Designing a minibinder against a Mycobacteriales globin

The surface that the binder covers on this Mycobacteriales globin is mostly helical. On one side, acidic residues and an arginine lie around a short loop. On the other, a tyrosine and two tryptophans offer broad aromatic faces. The binder, 86 residues long, lays two helices across this patch.

The target sequence is: MTEEKHMAPRETTSPVVVSLELYAEHVGDPIPIIYQRFYTAHPDAEAEFAGDHHLEQRMMGGVLQMLIDLTEGSFAPSGCTYWLWDHIGWGVTEQMVCDMFEAVVATIREGLGERWTPDMTSSWRDLISRLQPVLHAGFANA

The starting binder is: MKPKFKSKEEMYRYEREVFQRLIDLLGDDEELLKLVLIAVARVFREIRKANGNFSGPAPTPEEVDRLAERVIEAKRQGRPPDLSLR

Here is the predicted structure of the unmutated complex.
């Protein structure tokens, strides 16, 4: 018998990471869909960023990696400081940042459909909750 | 010669280089970095807005170096820094 009866323990793997891995495996590239959802909420942002696929991939790829690193504990929420100052200078509002994170969650959830679990809901909510005070403080003190 | 760009992605890459240069020059003064990085990000936003998001004159590396030198000296003297780029 060569098949493992039980895969590597999963209690240490974040459901956030699992959701992103399943999306990549079963759906594909979420980045264009994330931006489409975000631009529906913020048409004024579309004028600044849309129309350059390479820019969108570079910027959102970085955001997704930051979210993974935060979930895995290799990056603290305070490590977003330079990223946040950059966005403040661009005129990005706190609401826009919050709506971008919601666009990420919504895209992954909708793409996974029945593969989305309650643990994924809780873990994504907890991750965003950890970021929210840092974002709020950064925008308030700018 | 002021840089010009052919795409939004190209201008973004240059902006990252400018940011990294400022971090390298000012890196042990986070309060000064906050002021300078926000100000420089605003300059790049205005270039994007004025010129269709990927054209127009961006600061040169020499102008970035002079900005860093000027703001360091102003802080040494206890004066508010001039954050403009020339």
């Amino acid at each position: 018998m060569t098949e493992e009866k039980h895969m590597a323990p999963r209690e240490t793997t974040s459901p956030v990471v699992v959701s992103l891995e399943l999306y990549a495996e079963h759906v594909g590239d979420p980045i264009p869909i994330i931006y489409q959802r975000f631009y529906t909420a913020h048409p004024d942002a579309e004028a600044e960023f849309a129309g350059d696929h390479h820019l969108e991939q570079r910027m959102m790829g970085g955001v997704l990696q930051m979210l993974i690193d935060l979930t895995e504990g290799s990056f603290a929420p305070s490590g977003c400081t330079y990223w946040l100052w950059d966005h403040i200078g661009w005129g990005v509002t706190e609401q826009m940042v919050c709506d971008m994170f919601e666009a990420v969650v919504a895209t992954i959830r909708e793409g996974l459909g029945e593969r989305w679990t309650p643990d994924m809901t809780s873990s994504w909510r907890d991750l965003i909750s950890r970021l929210q005070p840092v974002l709020h403080a950064g925008f308030a003190n700018a | 010669m002021k840089p010009k760009f052919k795409s939004k992605e190209e201008m973004y890459r240059y902006e990252r280089e400018v940011f990294q240069r400022l971090i390298d020059l000012l890196g042990d003064d986070e309060e000064l970095l906050k002021l300078v990085l926000i100000a420089v990000a605003r300059v790049f936003r205005e270039i994007r807005k004025a010129n269709g998001n990927f054209s127009g004159p961006a600061p040169t590396p020499e102008e970035v170096d002079r900005l860093a030198e000027r703001v360091i000296e102003a802080k040494r003297q206890g004066r508010p820094p001039d954050l403009s780029l020339r």

Every structure and outcome here is a computer model's prediction, and none is a laboratory measurement. Each step mutates the binder and compares the variant with the running best, initially the starting design.

We begin in the first helix with R13L and E15R. Arg13 lies against target Arg58 despite their like charges, while Glu15 hydrogen-bonds to target Trp90 near the acidic Asp86. Predicted affinity falls sharply. Leu13 still touches Arg58 and Arg15 pairs with Asp86, but binder Arg16 loses its own salt bridge to that aspartate. The new arginine may simply displace an existing partner.

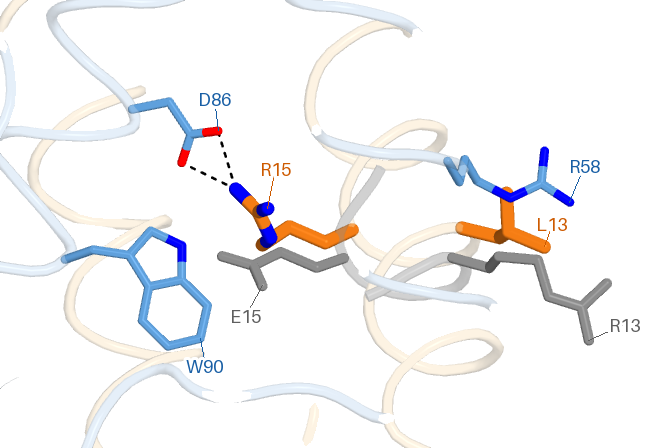
R13L and E15R near target Arg58, Asp86 and Trp90, with old side chains gray, new ones orange and target residues blue. Dashes in these pictures mark polar contacts in a single prediction; only those that persist from model to model count as bonds in the text.

L37M and A41N alter the second helix, where Leu37 grazes target Tyr82 and Trp85, and Ala41 sits against Asp86 and Gly89. The result is a steep fall in predicted affinity. The model cannot place this variant reliably, so its contacts are unknown. Asparagine may be too large for the alanine's space.

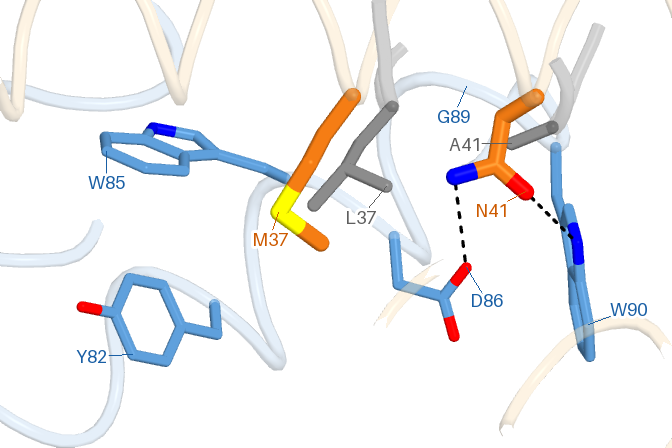
L37M and A41N beside target Tyr82, Trp85, Asp86 and Gly89.

E15K, on its own, replaces the glutamate that hydrogen-bonds to target Trp90. Predicted affinity is essentially unchanged, and the starting design stays. Lys15 forms a salt bridge with Asp86 but leaves Trp90, so gain and loss may cancel.

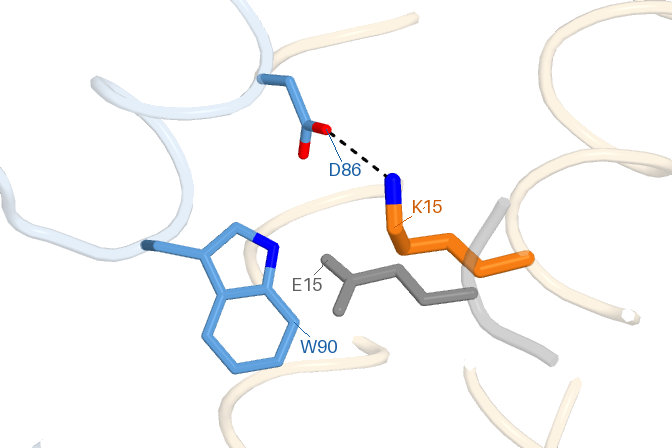
E15K with target Asp86 and Trp90.

Next come A41D and R42N. Both original residues rest on target Gly89, with Arg42 making a backbone-to-backbone hydrogen bond there. Predicted affinity drops a long way, and no dependable pose emerges. One plausible cause is that Asp41 brings extra bulk and negative charge up against target Asp86.

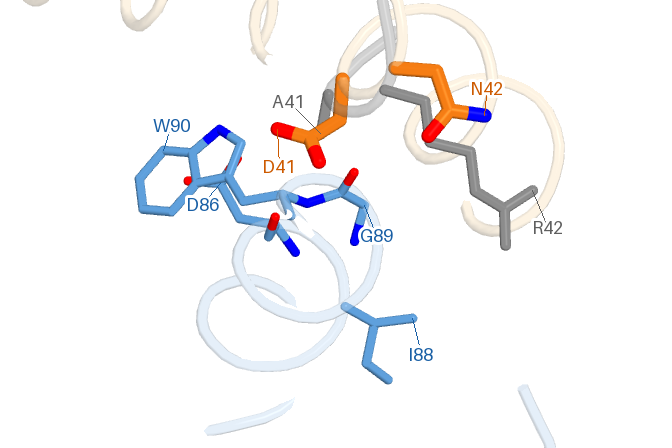
A41D and R42N, overlaid on the earlier pose, near target Asp86 and Gly89.

E30Q swaps an acid for its amide at a position that touches target Trp85. Predicted affinity rises, and the variant becomes the running best. Gln30 now lies against Tyr82 and hydrogen-bonds to it. A neutral amide, able both to donate and to accept hydrogen bonds, probably suits this aromatic patch better than a charge.

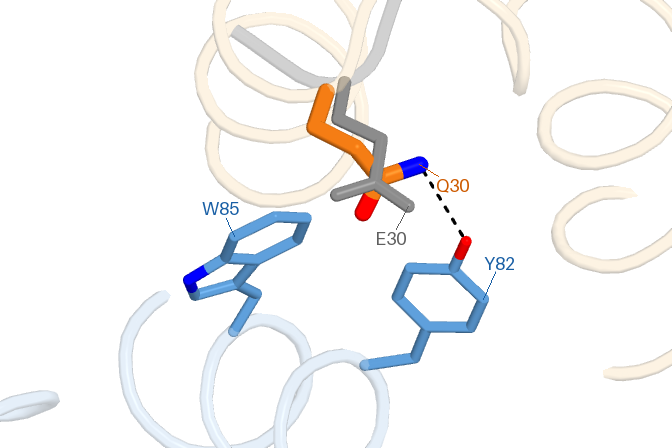
E30Q with target Tyr82 and Trp85.

R16E reverses the charge of Arg16, which forms a salt bridge with target Asp86. Here predicted affinity falls. Glu16 pairs with target Arg58 instead, and binder Glu9 loses its bridge to that arginine. The likely lesson is that giving up Asp86 to compete for Arg58 is a poor exchange.

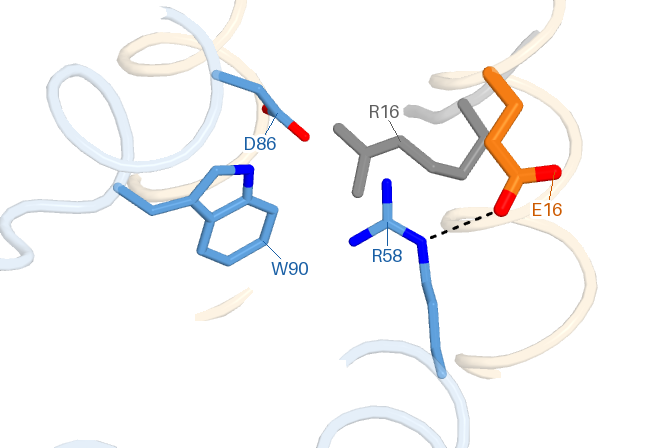
R16E among target Arg58, Asp86 and Trp90.

Consider L33W with R45L. Leu33 nestles against target Tyr82 and Trp85, while Arg45 pairs with target Glu48 and hydrogen-bonds to the Trp90 backbone. Predicted affinity plunges, and the binder's placement becomes uncertain. Leucine can make neither polar interaction, and tryptophan may crowd the aromatic patch. Either could be responsible.

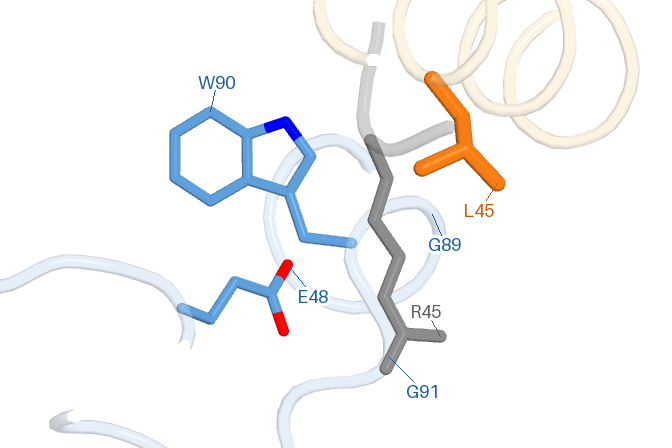
R45L, overlaid on the earlier pose, near target Glu48 and Trp90.

E15K returns alongside A41G, changing the glutamate on target Trp90 and the alanine against Asp86 and Gly89. A large fall in predicted affinity follows. Lys15 again pairs with Asp86, but Gly41 only brushes Gly89 and Trp90. Since E15K alone made little difference earlier, suspicion rests on the glycine, which removes a packing methyl group and tends to weaken helices.

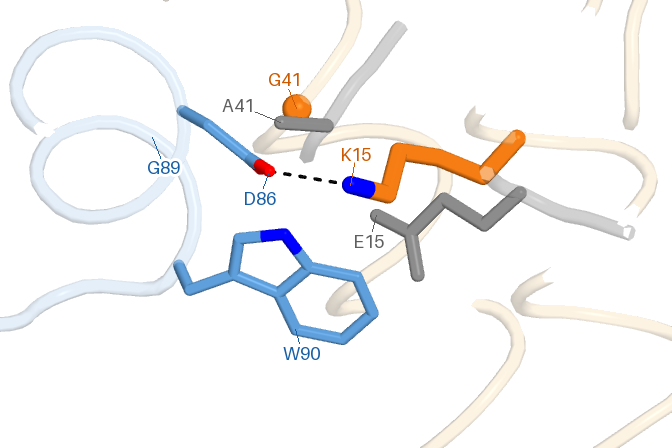
E15K and A41G with target Asp86, Gly89 and Trp90.

R45K and N51P change the arginine linking target Glu48 and Trp90, and a loop residue with no steady target contact. Predicted affinity rises, and both mutations join the running best. Lys45 keeps the salt bridge and backbone hydrogen bond, and both it and binder Arg48 now pack against Glu48. Pro51 stays off the target. Closer packing or a stiffer loop could explain the gain.

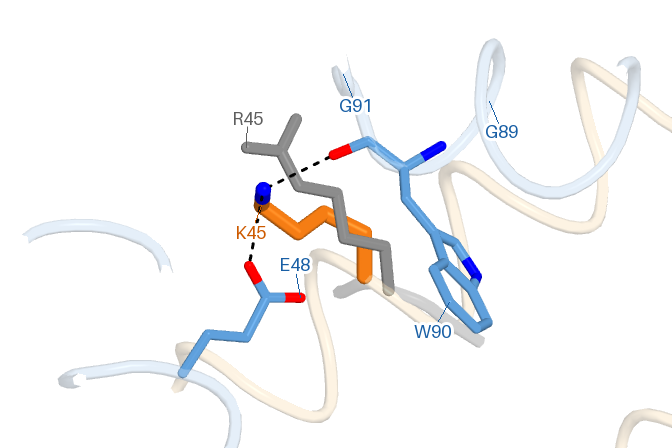
R45K with target Glu48, Gly89 and Trp90.

E9I and R48I replace two charged residues. Glu9 pairs with target Arg58, lies along His54 and Leu55, and hydrogen-bonds to Asp52 through its backbone. Binder Arg48 pairs with target Glu48 and touches Phe49. Predicted affinity falls heavily. Ile9 retains contact with His54 and Arg58, and Ile48 touches Trp90, but both salt bridges vanish. Nonpolar packing seems a poor substitute here.

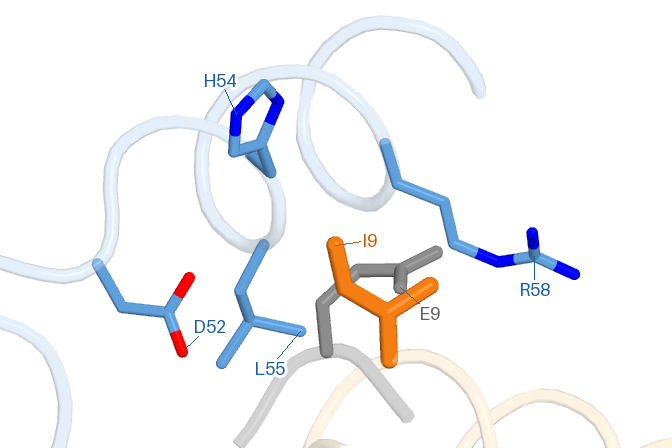
E9I with target Asp52, His54, Leu55 and Arg58.

M11L and F19D involve a methionine with no consistent target contact and a phenylalanine resting on target Asp86. Predicted affinity goes up, so both are carried forward. Leu11 also makes no consistent contact, and Asp19 sits close to Asp86, where like charges should repel. The contacts do not explain this gain, and neither mutation can claim it alone.

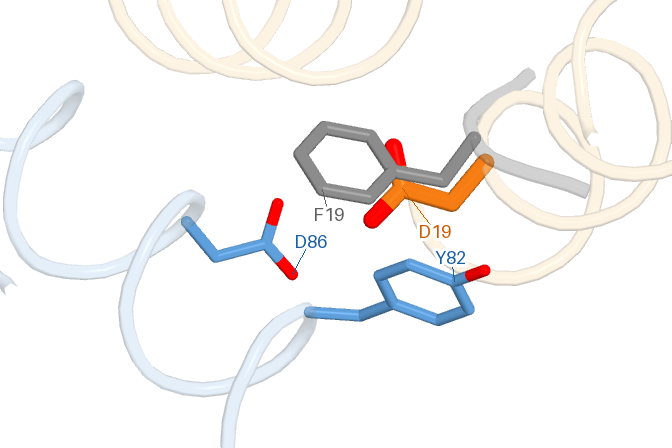
F19D near target Tyr82 and Asp86.

I38V and R48D shorten the isoleucine on target Trp85 and Ile88 and reverse the charge facing target Glu48. Predicted affinity suffers a large fall. Val38 keeps both partners, whereas Asp48 loses the salt bridge and lies near target Asp52, another acid. Binder Lys8 also loses hydrogen bonds. The charge reversal is the likelier cause.

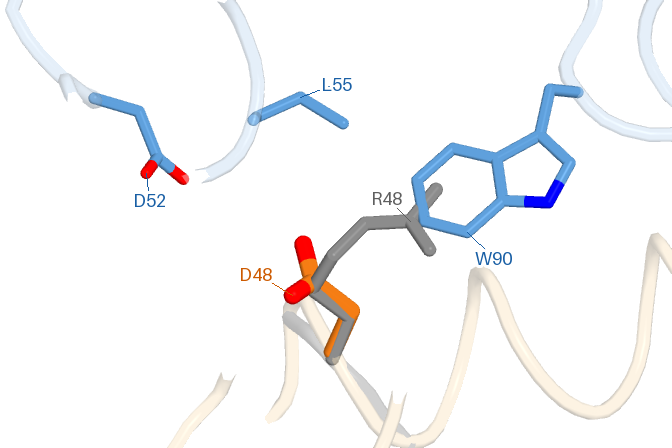
R48D, with the old binder overlaid on the new pose, near target Asp52, Leu55 and Trp90.

K34Y and I38W put aromatic rings in place of two residues lying on target Trp85. Lys34 also hydrogen-bonds to the target's Asn141 backbone. Predicted affinity falls steeply, and the model finds no convincing arrangement. The rings may be too bulky, and the lysine's amino group is gone.

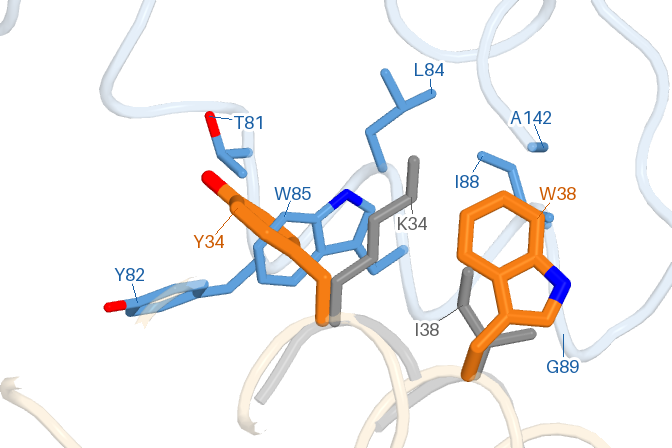
K34Y and I38W, overlaid on the earlier pose, near target Tyr82, Trp85, Ile88 and Ala142.

L33M changes the leucine against target Tyr82 and Trp85. Predicted affinity holds about level, and the running best keeps its leucine. Met33 touches the same rings, suggesting that a flexible nonpolar chain of similar size serves equally well.

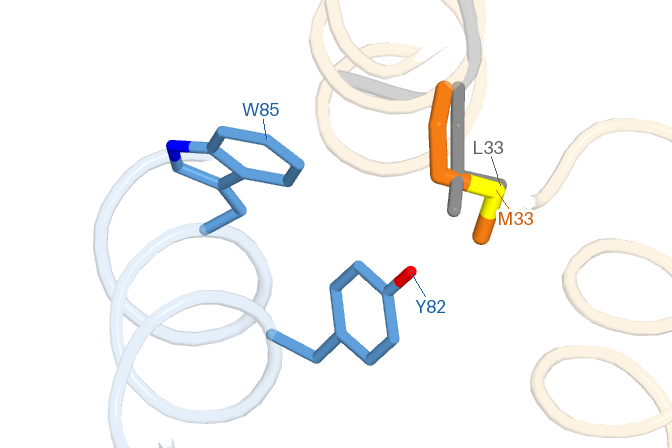
L33M with target Tyr82 and Trp85.

Now take K8Q and Q30N. Lys8 hydrogen-bonds to the backbone of target Glu48 and Ala50 and packs against Asp52 and Leu55, while Gln30 hydrogen-bonds to Tyr82. Predicted affinity drops markedly. Gln8 merely skims Asp52 and His54, and Asn30 has no stable contact. Both replacements probably lack the reach of the originals.

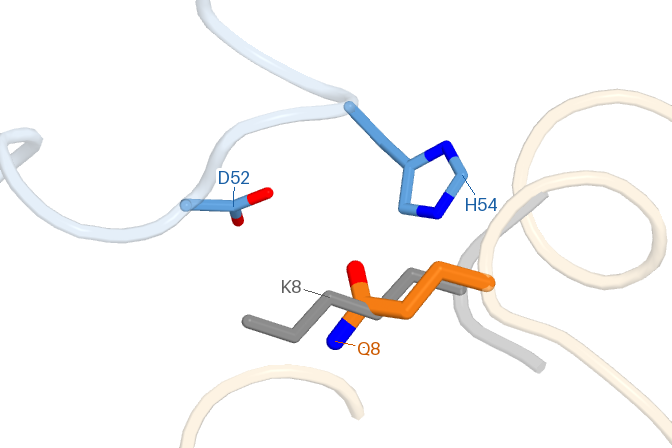
K8Q, with the old binder overlaid on the new pose, near target Asp52 and His54.

R13G and R48Q remove the arginine lying on target Arg58 and the one paired with target Glu48. The variant's predicted affinity is far lower. Gly13 loses touch with the target, and Gln48 hydrogen-bonds to Asp52 and rests on Trp90. The missing salt bridge and a glycine within the helix may both contribute.

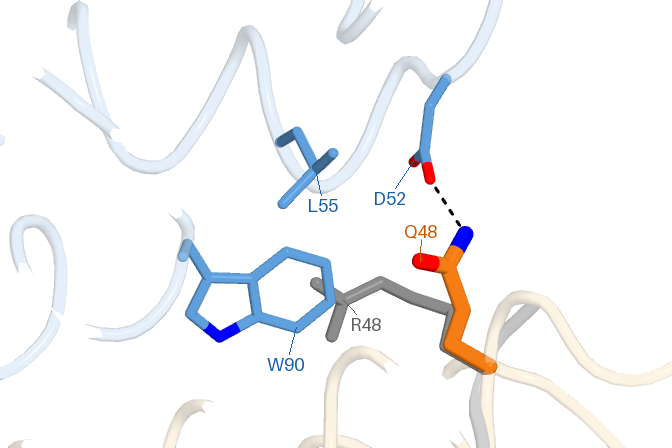
R13G's partner mutation R48Q, with the old binder overlaid on the new pose, near target Asp52, Leu55 and Trp90.

E9Y and E15M replace the glutamates that pair with target Arg58 and hydrogen-bond to Trp90. Predicted affinity falls substantially. Tyr9 hydrogen-bonds to Arg58, Met15 only packs on Trp90, and binder Tyr12 slips off both target residues. The loss may reflect weaker polar contacts as well as this disturbed neighbor.

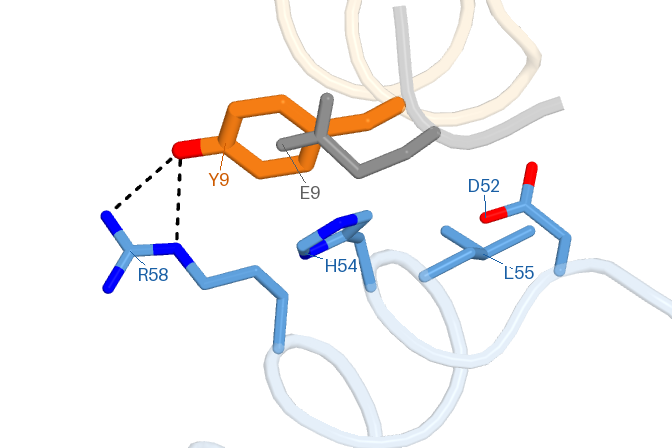
E9Y with target Asp52, His54, Leu55 and Arg58.

L33F and I38M alter the nonpolar residues flanking target Trp85, with Leu33 also touching Tyr82 and Ile38 touching Ile88. There is a deep fall in predicted affinity, with no trustworthy pose to inspect. As methionine was tolerated at 33, a rigid ring may fit poorly there, though Met38 could equally be responsible.

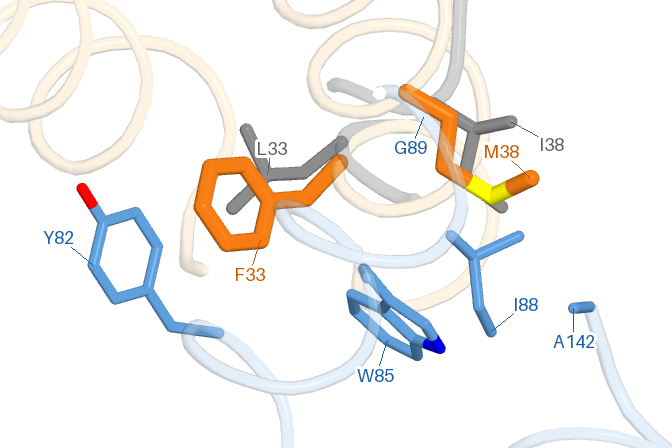
L33F and I38M among target Tyr82, Trp85 and Ile88.

E9A and I38F trim the glutamate paired with target Arg58 and enlarge the isoleucine on Trp85 and Ile88. Predicted affinity falls. Ala9 keeps the backbone hydrogen bond to Asp52 but loses Arg58. Phe38 keeps its partners and reaches Ala142, while binder Leu37 loses contact with Tyr82 and Trp85. The lost bridge and the altered packing are both plausible causes.

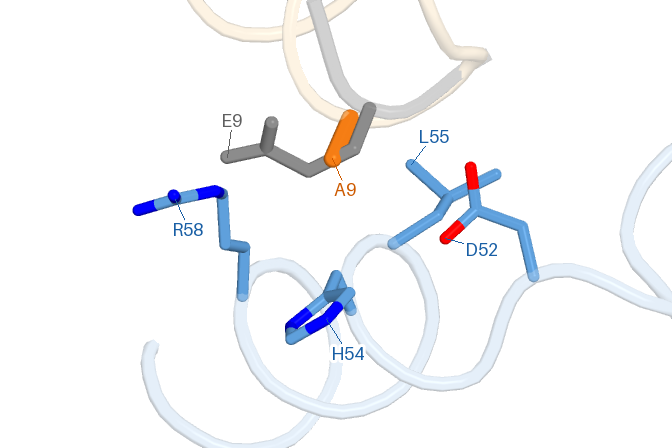
E9A with target Asp52, His54, Leu55 and Arg58.

The best design overall carries M11L, F19D, E30Q, R45K and N51P. Its predicted affinity is far above that of the start, and its interface is modelled with confidence.

Its sequence is: MKPKFKSKEELYRYEREVDQRLIDLLGDDQELLKLVLIAVARVFKEIRKAPGNFSGPAPTPEEVDRLAERVIEAKRQGRPPDLSLR

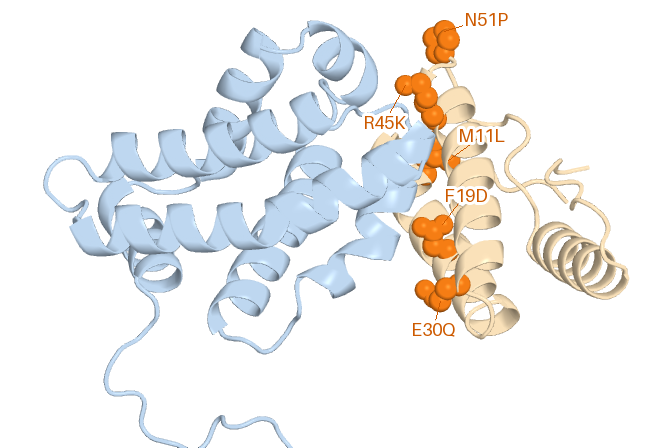
The final complex, with the target pale blue, the binder pale orange and side chains that differ from the start as orange spheres.

What does this target want from a binder? On the charged side, the predictions favor lysine at binder position 8 for the backbone of target Glu48 and Ala50, glutamate at 9 for Arg58, and arginine at 16 for Asp86. They favor positive charges facing target Glu48, with lysine at 45 and arginine at 48. Binder Tyr12 spans target Leu55, Arg58, Met59 and Trp90, although no step tests it.

On the aromatic side, they favor glutamine at 30 for target Tyr82, leucine or methionine at 33, and Lys34, Leu37 and Ile38 along target Trp85. Alanine appears to suit position 41, close against target Asp86 and Gly89.

The predictions argue against bulky rings at 33, 34 and 38, glycine or larger polar residues at 41, and removing the established salt bridges. They also give little support to adding a charge pair that takes another residue's partner. Most of these preferences come from paired mutations, so the evidence is firmest at positions 16 and 30, where single mutations shift predicted affinity.